User: What is the target, and where does the binder sit?

Reply: It is a thioesterase from an unclassified Pseudomonas, possibly just one domain. A nanobody binds a site made of strands, an adjoining loop and a helix near the C-terminus.

User: Here are the sequences, each numbered sequentially rather than by an antibody scheme.

Target: MDRNTFTPEQIIEASEALIHRRPIIVRRQVRWGDCDPAQVVYTPRFAEYAVAAAAFFFDDVFGKAFIARRADKSFGYPLRALSFEFEKSLTPHELFDMRVEVSAIRSRTFELTITGLRLDGEVAFRCLFVPICIAVDERRALPLPAEVRTALEEYMAECTTA

Starting nanobody: QVQLVESGGGLVQPRGSLRLSCAASGFTLSDYAMSWYRQAPGKEREMVSTILGSGRPTNYSDSVKGRFTISRDNAKNTVYLHMNSLKPEDTAVYYCNAKRMLRPPWGQGTQVTVSS

Predicted structure:
């Protein structure tokens, strides 16, 4: 065994880790490079955090090839909307959690609510993350595939204990 | 104007039954998992039951399991709570709301009182 070889997953997870599955919770450390001179997270960086948390959600719920699906590549899931409410600052080296929940399933879109939680329990931010199903070549909205709708409903069912 | 209106509460004898209704306007209930909550005097609001947009019930609190049934009629944009074998401990204001909605539109609730 070559101890100097790393897998892509080991490299990708250097600053964040999946710590819980229902709901999906991703723990991340704030890096100095995420912060502005006032030593708080630079506002555009939060979009990257939300996209990363959503990627963990998609990988776990739909499988790693979800966005890169080859077989039925007539459709994709670009964001229709991404919005944030910020409540508390995050600072260098701080650990925080992102909890991913499904809040709505519509005909062509679904909504994730991504809550940034400081480890003391305070909310740092709330994010509404809204993918839309489109025909890639026509850029036209399509109904969510049945398999996607089913997976989202099962996730919601598995998360409703609280 | 997003709104939820609860109704169907009242005064009932122990072991009696009631059906609560939750009518939505301004948004489509079938998009959301919907829950009933209740709040007794001096207590925190607690979840009672949850139903998915598809009509599949997914959760009942232990205190109501076997006695209460949640259902929905998406054509009427309405969720129901069928309450049987009522006990004095079920006395509370009952609310419905969308599970995990960012800004949930709480209604005024409907009072259920079970005489002791």
């Amino acid at each position: 065994m070559d101890r100097n070889t790393f897998t892509p997953e080991q490299i990708i997870e250097a600053s964040e880790a999946l710590i819980h599955r229902r709901p999906i919770i991703v723990r991340r450390q704030v890096r100095w490079g995420d912060c502005d001179p006032a030593q708080v997270v630079y506002t555009p960086r939060f979009a990257e955090y939300a996209v990363a948390a959503a990627a963990f959600f998609f990988d776990d719920v739909f499988g790693k090839a979800f966005i890169a699906r080859r077989a039925d590549k007539s459709f994709g899931y670009p964001l229709r909307a991404l919005s944030f409410e910020f409540e508390k600052s995050l600072t260098p080296h701080e650990l925080f959690d992102m909890r991913v929940e499904v809040s709505a399933i519509r005909s062509r879109t679904f909504e994730l609510t991504i809550t940034g939680l400081r480890l003391d329990g305070e909310v740092a931010f709330r994010c509404l993350f809204v993918p839309i199903c489109i025909a890639v070549d026509e850029r036209r909205a399509l109904p969510l595939p049945a398999e996607v709708r089913t997976a989202l409903e099962e996730y919601m069912a598995e998360c409703t204990t609280a | 104007q997003v709104q939820l209106v609860e109704s169907g509460g009242g005064l009932v004898q122990p072991r009696g039954s009631l059906r609560l209704s939750c009518a939505a306007s301004g948004f489509t209930l079938s998009d959301y998992a919907m829950s009933w909550y209740r709040q007794a005097p001096g207590k925190e609001r607690e979840m009672v039951s949850t139903i998915l947009g598809s009509g599949r019930p997914t959760n009942y609190s232990d205190s109501v399991k076997g006695r209460f049934t949640i259902s929905r009629d998406n054509a009427k944009n309405t969720v129901y709570l069928h309450m049987n074998s009522l006990k004095p401990e079920d006395t509370a204001v009952y609310y419905c709301n969308a599970k995990r909605m960012l800004r949930p539109p709480w209604g005024q609730g409907t009072q259920v009182t079970v005489s002791s």

How should I read the results?

Reply: The structures and binding effects, however believable, are computed rather than measured. Each mutant is built on and compared with the best design so far, the current lead.

User: In CDR3, the binder's L102 rests against the target's R126. What does L102R do?

Reply: It ranks higher and becomes the current lead. R102 forms a salt bridge with the target's E85, so charge pairing probably helps. Elsewhere, the binder's S54 gains a backbone hydrogen bond to the target's E153.

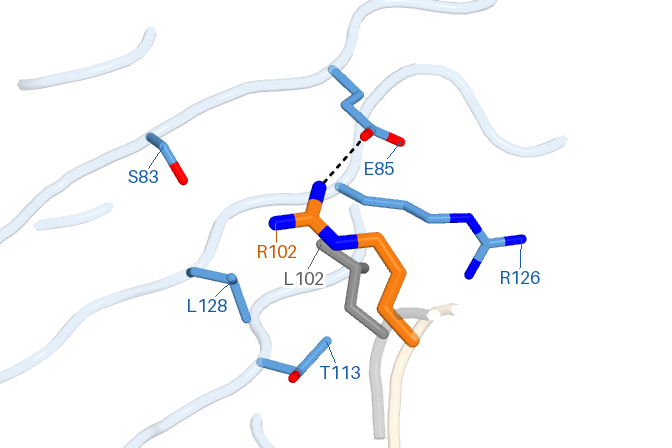
L102R near the target's E85 and R126, with the old side chain gray, the new one orange and target residues blue. The close-ups each come from a single predicted structure, whose polar contacts are dashed; some don't hold up in repeat predictions, and the text doesn't count them.

User: What about R56Y, N59R and R100G together? R56 pairs with the target's E154, N59 grazes T160, and R100 lies against E101 and S103, salt-bridging the glutamate.

Reply: This mutant ranks far lower, with no reliable placement on the target. Lost salt bridges or glycine's flexibility could contribute, but no single replacement can be blamed.

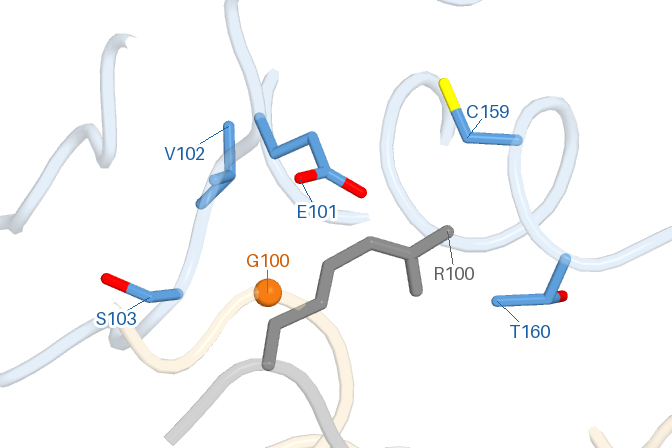
R100G with the target's E101, V102 and S103.

User: The binder's L52, in CDR2, touches the target's E153. How does L52M fare?

Reply: It ranks about level, so leucine stays. Methionine reaches M156 and A157 on the target helix as well as E153, without a clear predicted benefit.

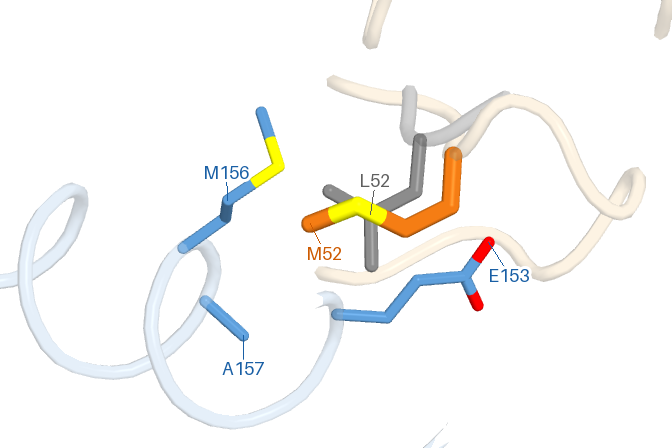
L52M beside the target's E153, M156 and A157.

User: And S54H? That serine hydrogen-bonds to the target's E153.

Reply: The calculation strongly disfavors it, and the binding arrangement becomes uncertain. A bulky ring probably cannot reproduce the small hydroxyl's bonding geometry.

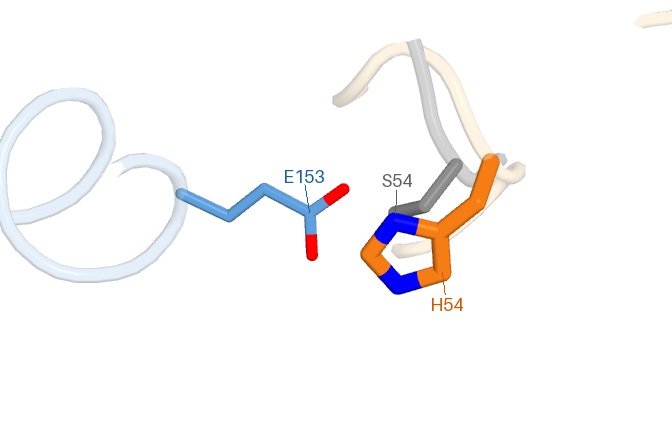
S54H next to the target's E153.

User: What if R100N replaces the arginine that touches the target's S103 and pairs with E101?

Reply: That is predicted to stabilize the complex and is carried forward. Asparagine still touches both residues, and trades the salt bridge for a hydrogen bond to the backbone of V102. A short amide seems to suit this strand better than a long, charged chain.

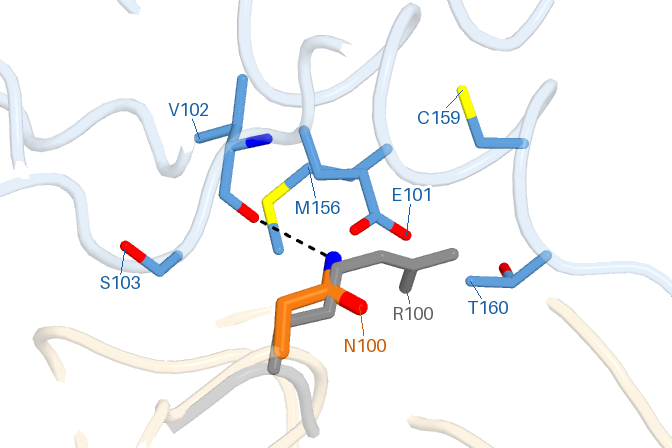
R100N alongside the target's E101, V102 and S103.

User: In CDR1, D31 makes a backbone-to-backbone hydrogen bond with the target's I105, and packs and forms a salt bridge with R106. What happens with D31H?

Reply: The ranking is essentially unchanged, and aspartate stays. Histidine keeps the backbone bond and the R106 packing, while the binder's N59 settles against the target's T160. The lost salt bridge appears dispensable.

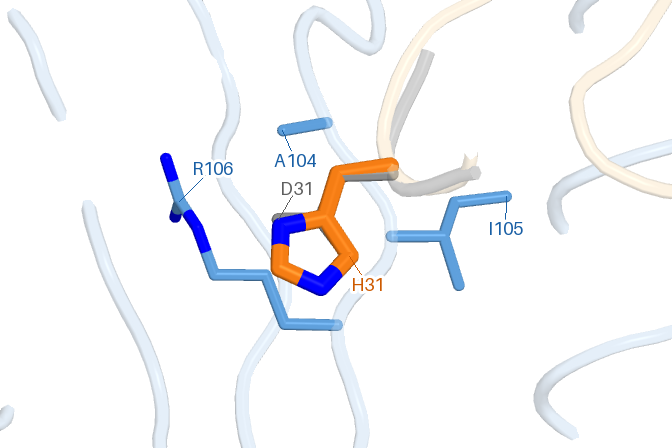
D31H with the target's I105 and R106.

User: And D31L, at that same spot by the target's I105 and R106?

Reply: It scores far below the current lead and yields no trustworthy complex. Since histidine is tolerated, the problem may be a side chain with no polar group beside R106.

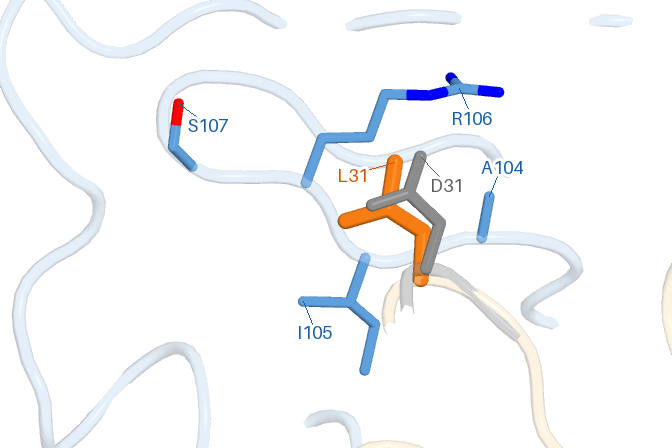
D31L laid onto the earlier design's pose, near the target's I105 and R106.

User: How about D31Y in place of that R106-pairing aspartate?

Reply: This is expected to be a much weaker binder, again without a dependable pose. Tyrosine's hydroxyl sits beyond a large ring, so the position plausibly needs polarity closer to the backbone, as aspartate and histidine provide.

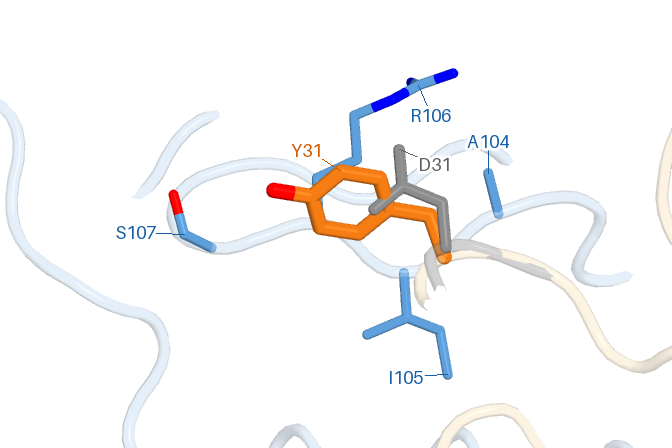
D31Y laid onto the earlier design's pose, near the target's I105 and R106.

User: Next, L52I, S54D and R102Y together. L52 and S54 both meet the target's E153, while R102 touches R126 and pairs with E85.

Reply: The combination ranks far lower. I52 only skims the helix, and D54 puts a negative charge near E153. Y102 lies against the target's E85, R126, C127 and L128 and hydrogen-bonds to the E85 backbone, but the salt bridge is gone. Repulsion and lost charge pairing are plausible causes, though their shares cannot be separated.

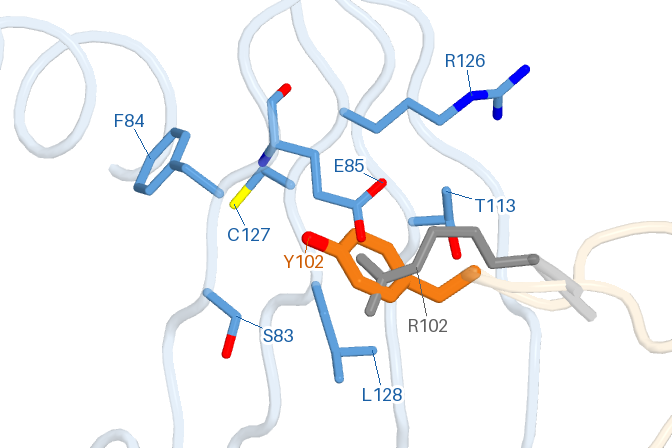
R102Y among the target's E85, R126, C127 and L128.

User: What does S54L do to the serine that bonds with the target's E153?

Reply: It scores below the current lead. Leucine touches E153 but loses the hydrogen bonding. Together with the histidine result, this suggests that a small hydrogen-bond donor fits best.

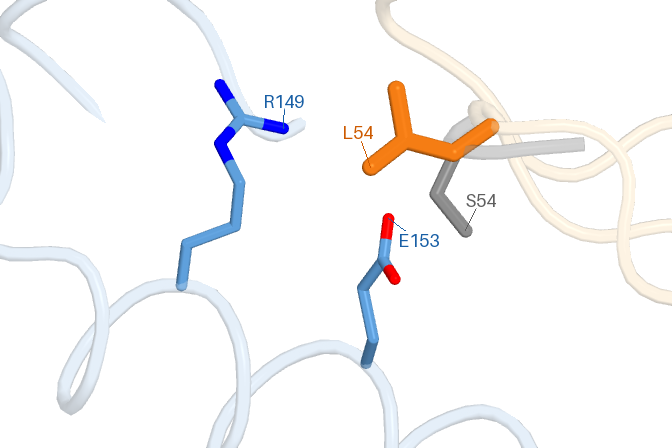
S54L near the target's R149 and E153.

User: L52 also leans on the target's E153. What about L52K?

Reply: It is predicted to destabilize the complex severely, and no convincing pose emerges. Despite the nearby glutamate, lysine's charge may end up against the nonpolar M156 and A157, where leucine or methionine would be more comfortable.

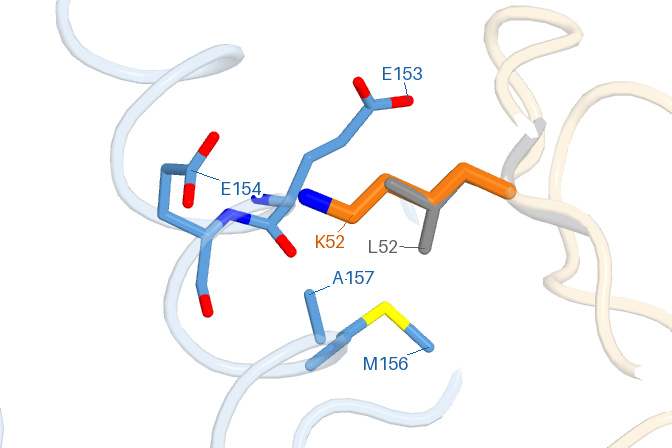
L52K laid onto the earlier design's pose, by the target's E153, M156 and A157.

User: And L52M on the current lead, where leucine still touches the target's E153?

Reply: This time the calculation favors it, and it is kept. M52 again spans E153, M156 and A157. The binder's A33 now meets M156 too, and its N59 touches T160 and hydrogen-bonds to the A157 backbone. A closer fit to the helix may be the reason. The background differs from the earlier attempt only by R100N, so the benefit may depend on context.

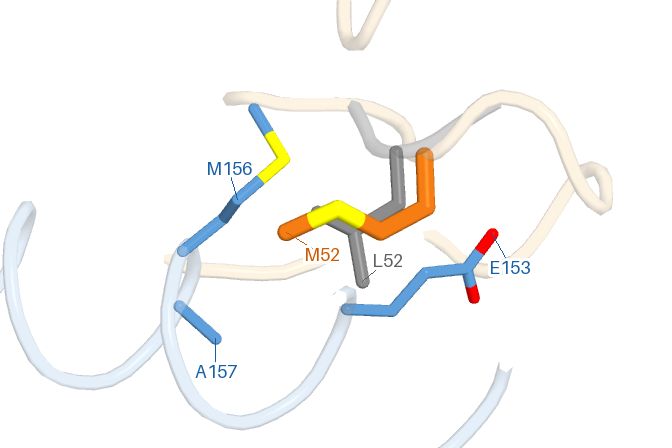
L52M against the target's E153, M156 and A157.

User: The binder's Y32 covers the target's S103 and A104 and hydrogen-bonds to R106. How does Y32V compare?

Reply: It ranks far lower, and the nanobody cannot be placed with confidence. Valine probably fails to replace either the ring's broad surface or the hydroxyl's reach.

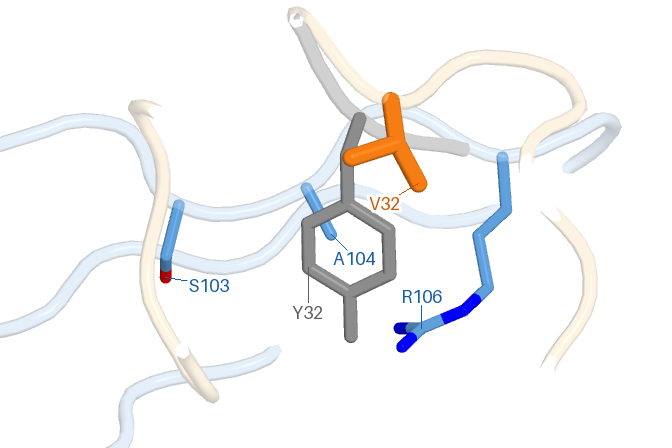
Y32V laid onto the earlier design's pose, near the target's S103, A104 and R106.

User: P57, in CDR2, has no lasting contact with the target. What does P57I do?

Reply: It scores on a par with the current lead and is not adopted. Isoleucine lies against the target's E153 and E154, but that added contact alone brings no clear predicted gain.

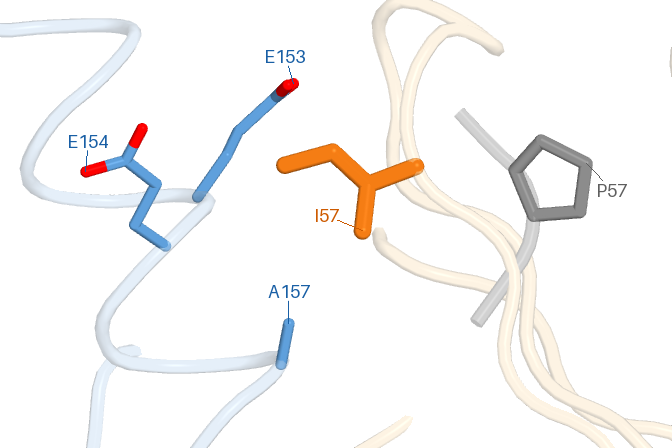
P57I by the target's E153 and E154, with the old binder laid onto the new pose.

User: What about P57I with T58A and K99V? P57 makes no steady contact, T58 brushes the target's A157, and K99 lightly touches V102, S103, M156 and T160.

Reply: This mutant is expected to be a stronger binder and becomes the current lead. I57 meets E153 and E154, A58 has no lasting contact, and V99 packs against M156, while the binder's N59 loses its packing on T160. Swapping a charge for a nonpolar group beside M156 may help. P57I alone is neutral, but neither other replacement is isolated, so the credit belongs to the set.

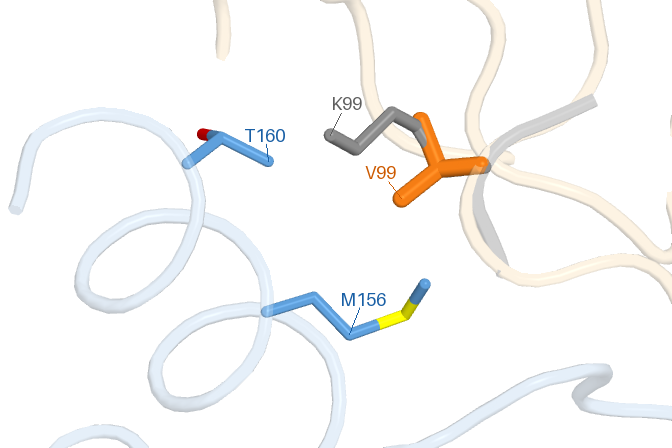
K99V near the target's M156 and T160.

User: Which design is best overall?

Reply: That last one, carrying L52M, P57I, T58A, K99V, R100N and L102R. It ranks far higher than the start, and its predicted interface is confident.

Final nanobody: QVQLVESGGGLVQPRGSLRLSCAASGFTLSDYAMSWYRQAPGKEREMVSTIMGSGRIANYSDSVKGRFTISRDNAKNTVYLHMNSLKPEDTAVYYCNAVNMRRPPWGQGTQVTVSS

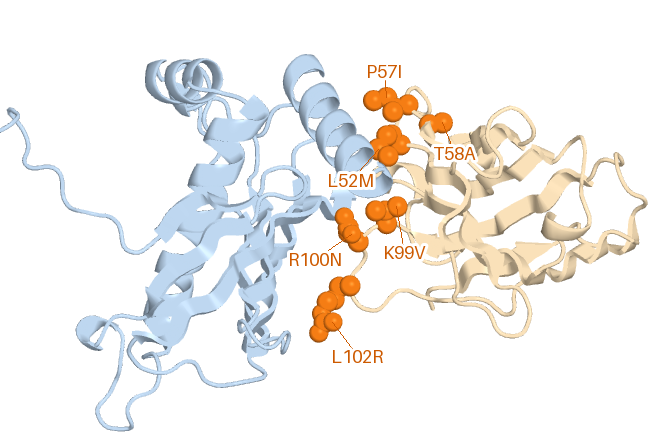
The final complex, with the target pale blue, the binder pale orange and the side chains that differ from the start as orange spheres.

User: So what does this target want from a binder?

Reply: Along the strands and loop, the predictions favor polar partners. The binder's R102 and R103 pair with the target's E85, a short amide at 100 bonds to the backbone of V102, and Y32 covers S103 and A104 while reaching R106. Position 31 bonds to the I105 backbone and accepts aspartate or histidine.

On the helix, they favor uncharged packing around the target's M156 and A157, supplied by the binder's M52, A33 and, less certainly, V99. The binder's S54 provides a small hydrogen-bond donor for E153, and its N59 bonds to A157 and T160.

The replacements to avoid, by these predictions, are leucine or tyrosine at 31, valine at 32, lysine at 52, and bulky residues or probably a negative charge at 54.